The target is a DUF4286 family protein from Actinomycetes, possibly a single domain of it.

Target sequence: MNTAARWLLVVDVTVEESVEDDWNRWYDEVHLPEIAGCPGFVSGERYVSAAGGGRRYLSLYEIDDPAVLDGAEFRRRRGWSRFAPHVQATVRVYGRRAESGTEERAESGAGRAEARS

Starting nanobody, numbered sequentially along the chain: QVQLVESGGGLVQTGDSLRLSCAASGRTEDIDMMGWFRQAPGKERELVAAIRLEDGRTYYADFAKGRFTISRDNAKNMLYLRMSSLKPEDTAVYYCAAILFVLFDYEIKMKIYWGQGTQVTVSS

The predicted pose of the binder on its target:
Amino acid sequence: MNTAARWLLVVDVTVEESVEDDWNRWYDEVHLPEIAGCPGFVSGERYVSAAGGGRRYLSLYEIDDPAVLDGAEFRRRRGWSRFAPHVQATVRVYGRRAESGTEERAESGAGRAEARS
Amino acid sequence: QVQLVESGGGLVQTGDSLRLSCAASGRTEDIDMMGWFRQAPGKERELVAAIRLEDGRTYYADFAKGRFTISRDNAKNMLYLRMSSLKPEDTAVYYCAAILFVLFDYEIKMKIYWGQGTQVTVSS
């Protein structure tokens, strides 16, 4: 995929150790492919923290637009299945912090407070 | 808000069958998935079976496959669990659960609503 996505869906998860192996197997074999295959999803990758015990998992999905989260296919595929009571997650959209700061016109020129003493 | 009320539990003997019922009320149109979980004394709550409301896809724990059947009556907002060939190790409190997802301010949150539970006791 050669097109850089403007948006990320970021999933940050902890899971109870008792189901962790089964949860990872399900996530890798079923959930990740299903979510990444939803309309408007460009890619999906999973990461795990380097820390021992109490590992955190991160899924990063490149998406075309936050509106994909209201799409029927995503709503059908989202969630934690049978693992829901064992999971704590933050699921949030991030916008690319690209050149927005570089577009700052000299708007700050007259508004700079440094000379106000 | 979703309210869940289980019924149908009781004392039965090994080999018996039993049907649990769960009545859902409140804002039930937003429910994504419903399920049955159980908890025996000193053990963690575990999945028994679940059903996805949109397409009826079902999930079963290994111990339930071939013995238990989850079903839903959409018109009545009822969830059922038919349990057959019951064993003493099936003794537990059985809970109905409803899972919803809320998208707000670019964040998705999961909400789980639980019933009070219904006791199932299977004697030898």

All structures and binding outcomes described here are computed rather than measured.

The first mutant combines D55E in the binder's CDR2 with Y106W and I108F in CDR3. D55 only grazes target R76. Y106 lies against target P66 and V93, and I108 against L69, F74 and V91; their backbones hydrogen-bond to strand residues V93 and V91, respectively. Basically, the trio pushes predicted binding far downward. No reliable binding pose emerges. Larger rings may crowd the strand, but the three effects cannot be separated, and the starting design remains the incumbent, the best so far.

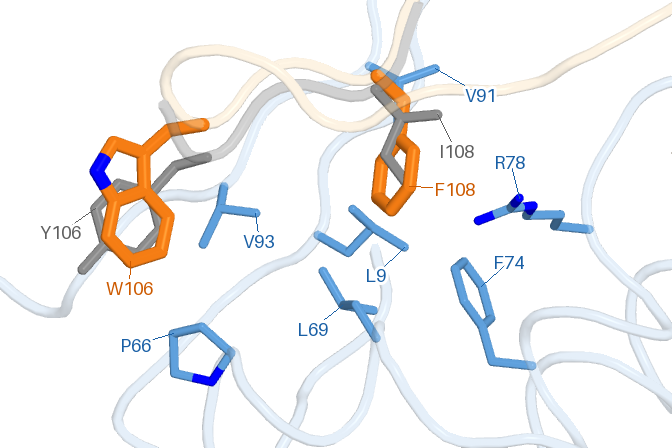
Y106W and I108F near target P66, L69, F74, V91 and V93, with old side chains gray, new ones orange and target residues blue. Each close-up shows one of several predicted models, with close polar atoms joined by dashes; the text goes by what most predictions agree on, which may be fewer bonds.

Y106G removes the ring that rests on target P66 and V93. Following this change, the target is predicted to be bound far worse than by the incumbent, which stays. The complex has no dependable pose. Glycine can still form backbone hydrogen bonds, so lost side-chain packing or added flexibility is the likely cost.

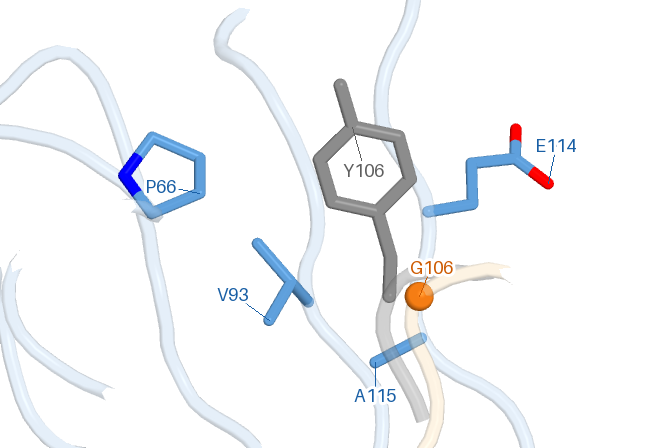
Y106G beside target P66 and V93.

The next mutant carries D32P in CDR1, Y59I in CDR2 and I112V in CDR3. D32 brushes target R75 and R78, Y59 brushes S81, and I112 contacts A84. The modelled grip of this variant loosens greatly, and it is discarded. It finds no convincing placement. Proline may distort CDR1, or valine may fall short of A84, but neither is tested alone.

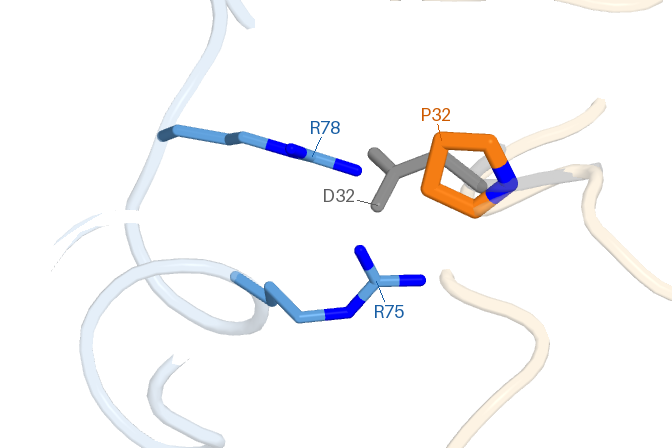
D32P, overlaid on the earlier design's pose, near target R75 and R78.

Y59E replaces the tyrosine that lightly touches target S81 with an acid. This variant is expected to bind more tightly than the incumbent, and it takes over. E59 hydrogen-bonds to target S81 and forms a salt bridge with R82. A carboxylate complements both a hydroxyl and a positive charge, which probably explains the gain.

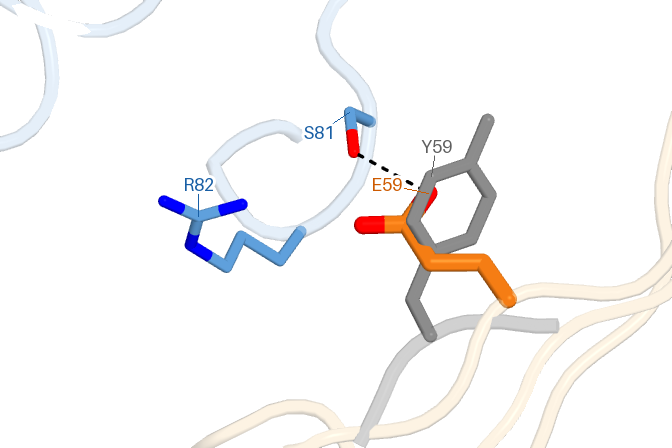
Y59E beside target S81 and R82.

Y106R puts arginine in place of the ring lying on target P66 and V93. With this variant, predicted affinity roughly matches that of the incumbent, so Y106 stays. R106 keeps both contacts and the backbone bond to V93, and also reaches target W7. Its long hydrocarbon stem apparently substitutes for the ring, something glycine cannot do.

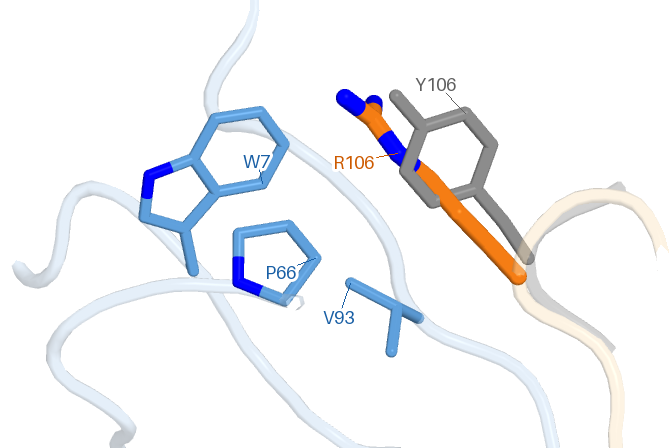
Y106R among target W7, P66 and V93.

F101Y adds a hydroxyl to the CDR3 ring that sits against target loop residues R78 and G79. Basically, the change pushes computed binding upward, and it joins E59 in the incumbent. Y101 retains the packing, hydrogen-bonds to the backbone of target W80, and bonds to R78 through its own backbone. These polar links seem to outweigh the loss of contact between binder I108 and target L69.

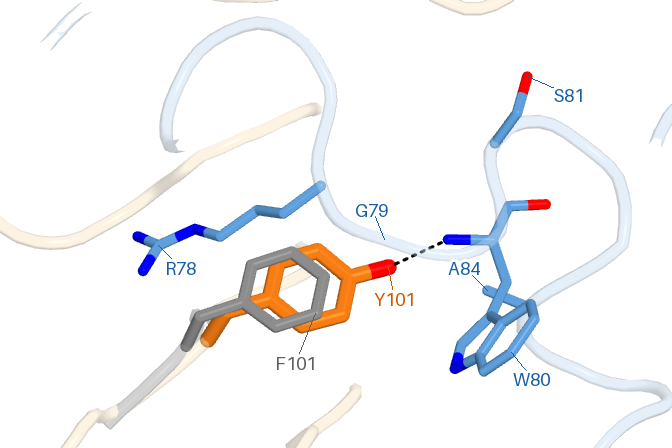
F101Y beside target R78, G79 and W80.

Y106R is now tried alongside Y101, with the old tyrosine still resting on target P66 and V93. Following the change, the target should be bound about as well as by the incumbent, according to the prediction, and Y106 is retained. Arginine again adds target W7 while preserving the other contacts. An extra contact need not bring a net gain.

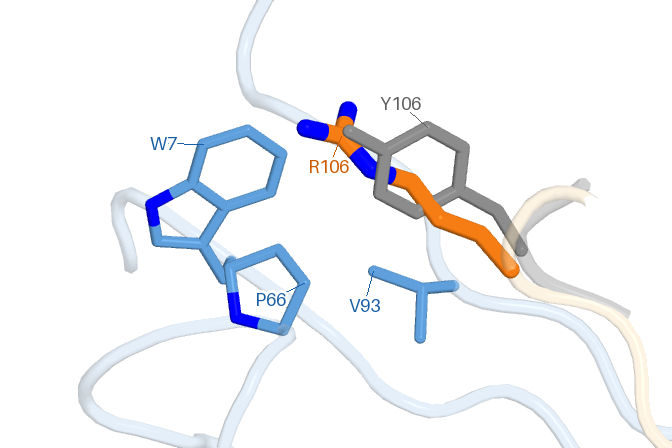
Y106R with target W7, P66 and V93.

R52L, in CDR2, replaces an arginine that leans on target R76 and hydrogen-bonds to its backbone. The predicted grip neither tightens nor loosens appreciably, and R52 stays. Leucine makes only glancing contact with R76. The lost bond may be worth little, or removing a positive charge beside the target's arginines may offset it.

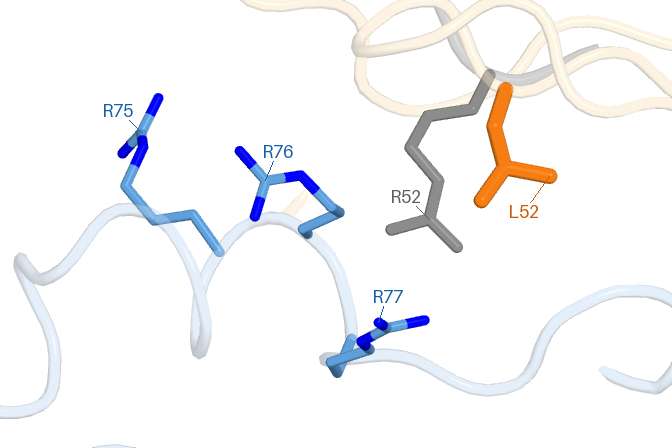
R52L near target R75, R76 and R77.

The next mutant combines E59Y, Y106R and I108L. E59 bonds to target S81 and R82, Y106 covers P66 and V93, and I108 contacts F74 and V91. This variant is predicted to bind more tightly than the incumbent, and all three changes are carried forward.

The pose shifts. Y59 lies against target R82, R106 adds W7, L108 adds R78, and both backbone bonds to the strand persist. Binder R57 no longer sits near the like charge of target R77, while Y101 loses its backbone bond to R78. Since Y106R alone is neutral and E59 was earlier an improvement, the gain may depend on the combination and its new fit.

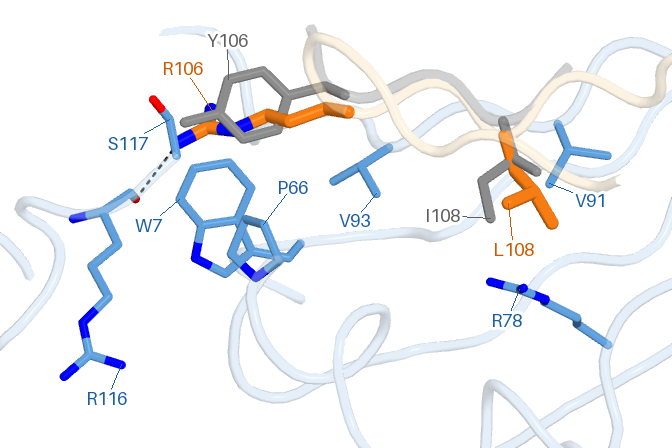
Y106R and I108L near target W7, P66, R78, V91 and V93.

Y101I exchanges the ring that contacts target R78 and G79, and bonds to the W80 backbone, for a branched aliphatic group. For this variant, computed affinity falls far below that of the incumbent, which keeps Y101. In a shifted pose, I101 touches R78 and makes a backbone bond to it, but loses G79 and W80; binder L108 also leaves R78. Isoleucine probably lacks the reach and flat face needed along this loop.

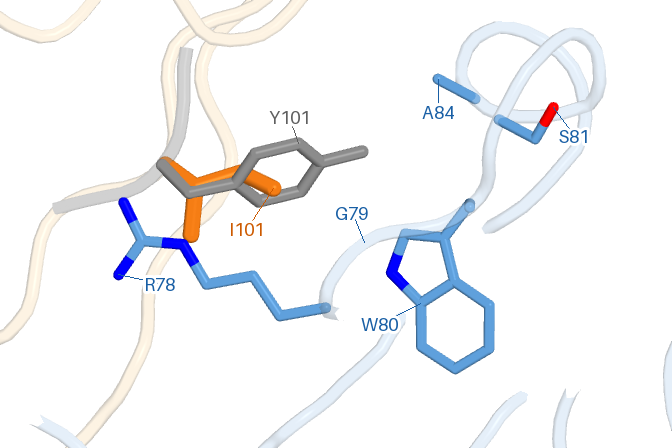
Y101I beside target R78, G79 and W80.

E107Y replaces the CDR3 glutamate that forms a salt bridge with target R92. Basically, it pushes predicted binding sharply downward, and E107 stays. No pose is modelled with confidence. The charge pair probably helps hold CDR3 against the strand, although tyrosine's bulk could also be at fault.

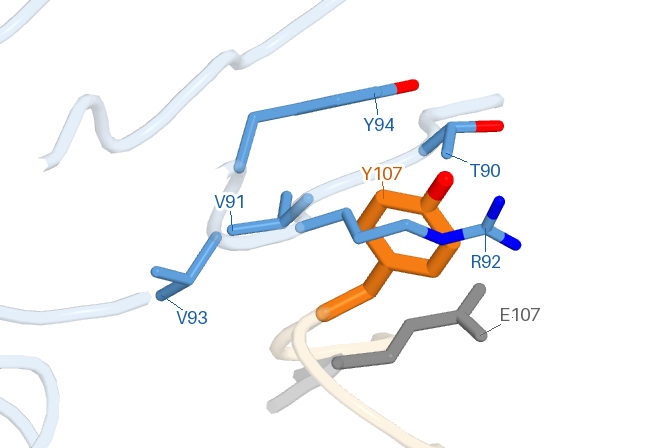
E107Y, overlaid on the earlier design's pose, near target V91, R92 and V93.

L108I restores the starting residue where leucine meets target F74, R78 and V91. Following this reversal, the target is expected to be bound about as well as by the incumbent, so L108 remains. Isoleucine keeps F74 and V91 but gives up R78, while binder Y101 regains its backbone bond to that arginine. The isomers appear interchangeable here, so leucine alone is unlikely to explain the earlier triple mutant's gain.

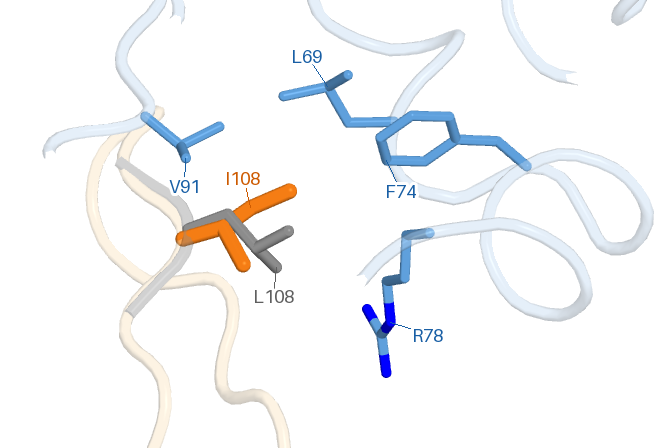
L108I among target L69, F74, R78 and V91.

L108F places an aromatic ring at the same site, against target F74, R78 and V91. The modelled grip loosens greatly, and the change is rejected. F108 preserves those contacts and the backbone bond to V91, though binder R106 loses target P66. The contacts scarcely explain so large a drop; the rigid ring may strain the fit of the neighbouring CDR3 residues.

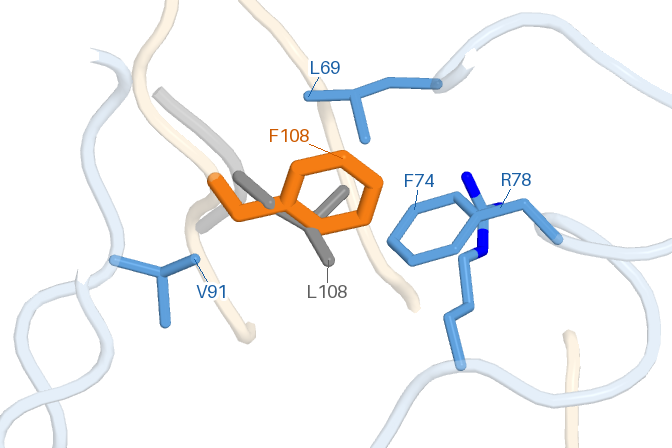
L108F among target L69, F74, R78 and V91.

Another mutant joins D32Y and I99S to L108F. D32 now has no consistent target contact, I99 in CDR3 touches target A84, and L108 meets F74, R78 and V91. This variant is predicted to bind far less tightly than the incumbent, which stands. No trustworthy pose is found. L108F is damaging enough alone that little can be concluded about its companions.

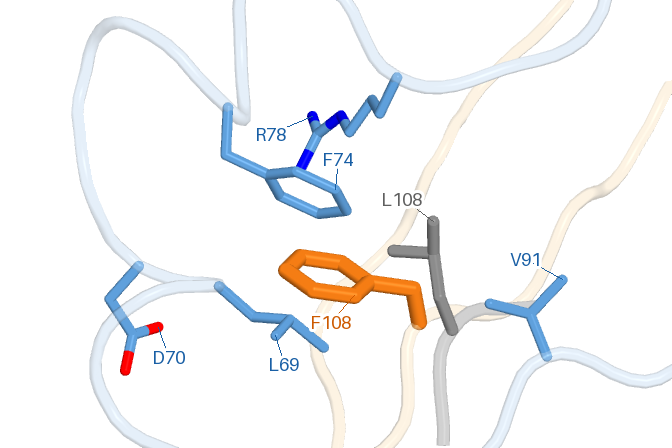
L108F, overlaid on the earlier design's pose, near target F74, R78 and V91.

M33I in CDR1 is combined with I99F and L103F in CDR3. The old side chains rest on target S81, A84 and L69, respectively. With this variant, predicted affinity drops steeply relative to the incumbent, and none of the changes is kept. Its placement on the target is uncertain. New rings and a branch near the backbone could disturb close packing, but no single cause can be assigned.

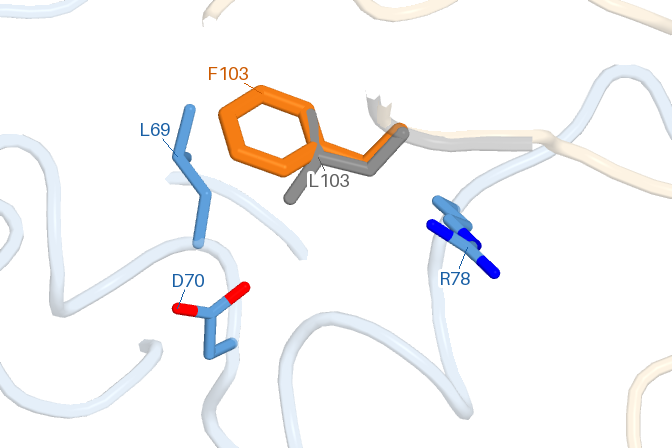
L103F near target L69, D70 and R78.

The next mutant carries R52K, R106G and L108I. R52 bonds to the backbone of target R76, R106 spans W7, P66 and V93, and L108 contacts F74, R78 and V91. Basically, these changes push computed binding downward, and the incumbent stays.

In a shifted pose, K52 keeps the bond to target R76, and I108 loses R78 as binder Y101 regains its backbone bond there. G106 retains only its backbone bond to V93. Glycine is the likeliest cause, since Y106G was harmful earlier and L108I alone is neutral, but R52K is not tested separately.

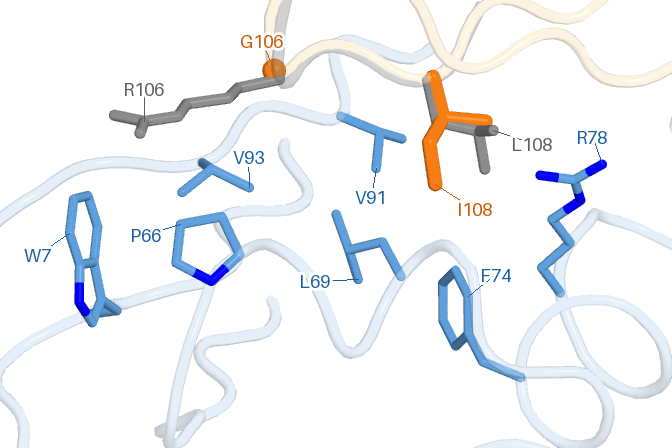
R106G and L108I near target W7, P66, F74, V91 and V93.

L108Y brings a phenol ring to the leucine's place against target F74, R78 and V91. Following this change, the target is predicted to be bound far worse than by the incumbent, and L108 stays. The model yields no reliable pose. Together with L108F, this suggests a site that accommodates a medium aliphatic side chain but not an aromatic one.

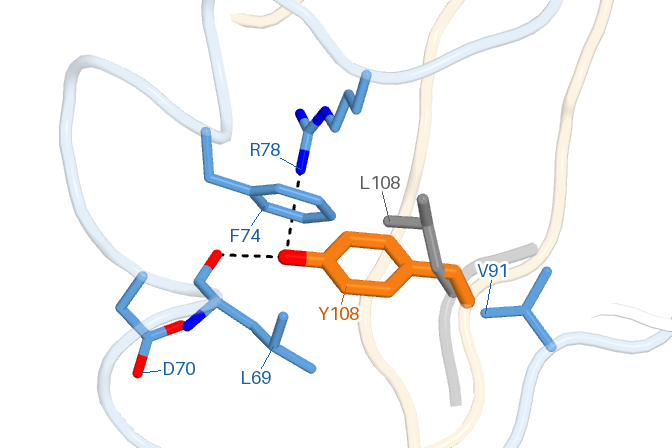
L108Y near target L69, F74, R78 and V91.

The best design overall comes from the E59Y, Y106R and I108L mutant. Because position 59 returns to tyrosine, it differs from the start only by F101Y, Y106R and I108L. It has a confidently modelled interface and is predicted to bind far better than the starting nanobody.

Final sequence: QVQLVESGGGLVQTGDSLRLSCAASGRTEDIDMMGWFRQAPGKERELVAAIRLEDGRTYYADFAKGRFTISRDNAKNMLYLRMSSLKPEDTAVYYCAAILYVLFDRELKMKIYWGQGTQVTVSS

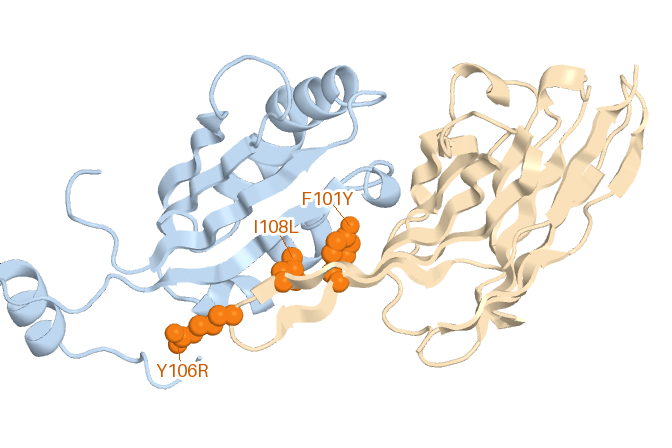
The whole final complex, with the target pale blue, the binder pale orange and side chains that differ from the start as orange spheres.

Against this target, the predictions favor a CDR3 whose backbone pairs with target V91 and V93 through binder positions 108 and 106. Position 106 suits a substantial side chain, arginine or tyrosine, over target P66 and V93. Position 107 favors glutamate opposite R92, and 108 favors leucine or isoleucine against F74 and V91. At 101, tyrosine is preferred, lying along target R78 and G79 and bonding to the W80 backbone.

Binder position 59 can meet target R82 with glutamate or tyrosine, depending on the surrounding changes, and 52 tolerates leucine. The modelled interface also rests on binder E54 pairing with target R76, and on hydrophobic contacts from binder L103 to target L69 and from I99, M110, I112, F37 and W114 around target A84 and P85, though none is tested alone. The predictions argue against glycine at 106, isoleucine at 101, tyrosine at 107 and aromatic rings at 108.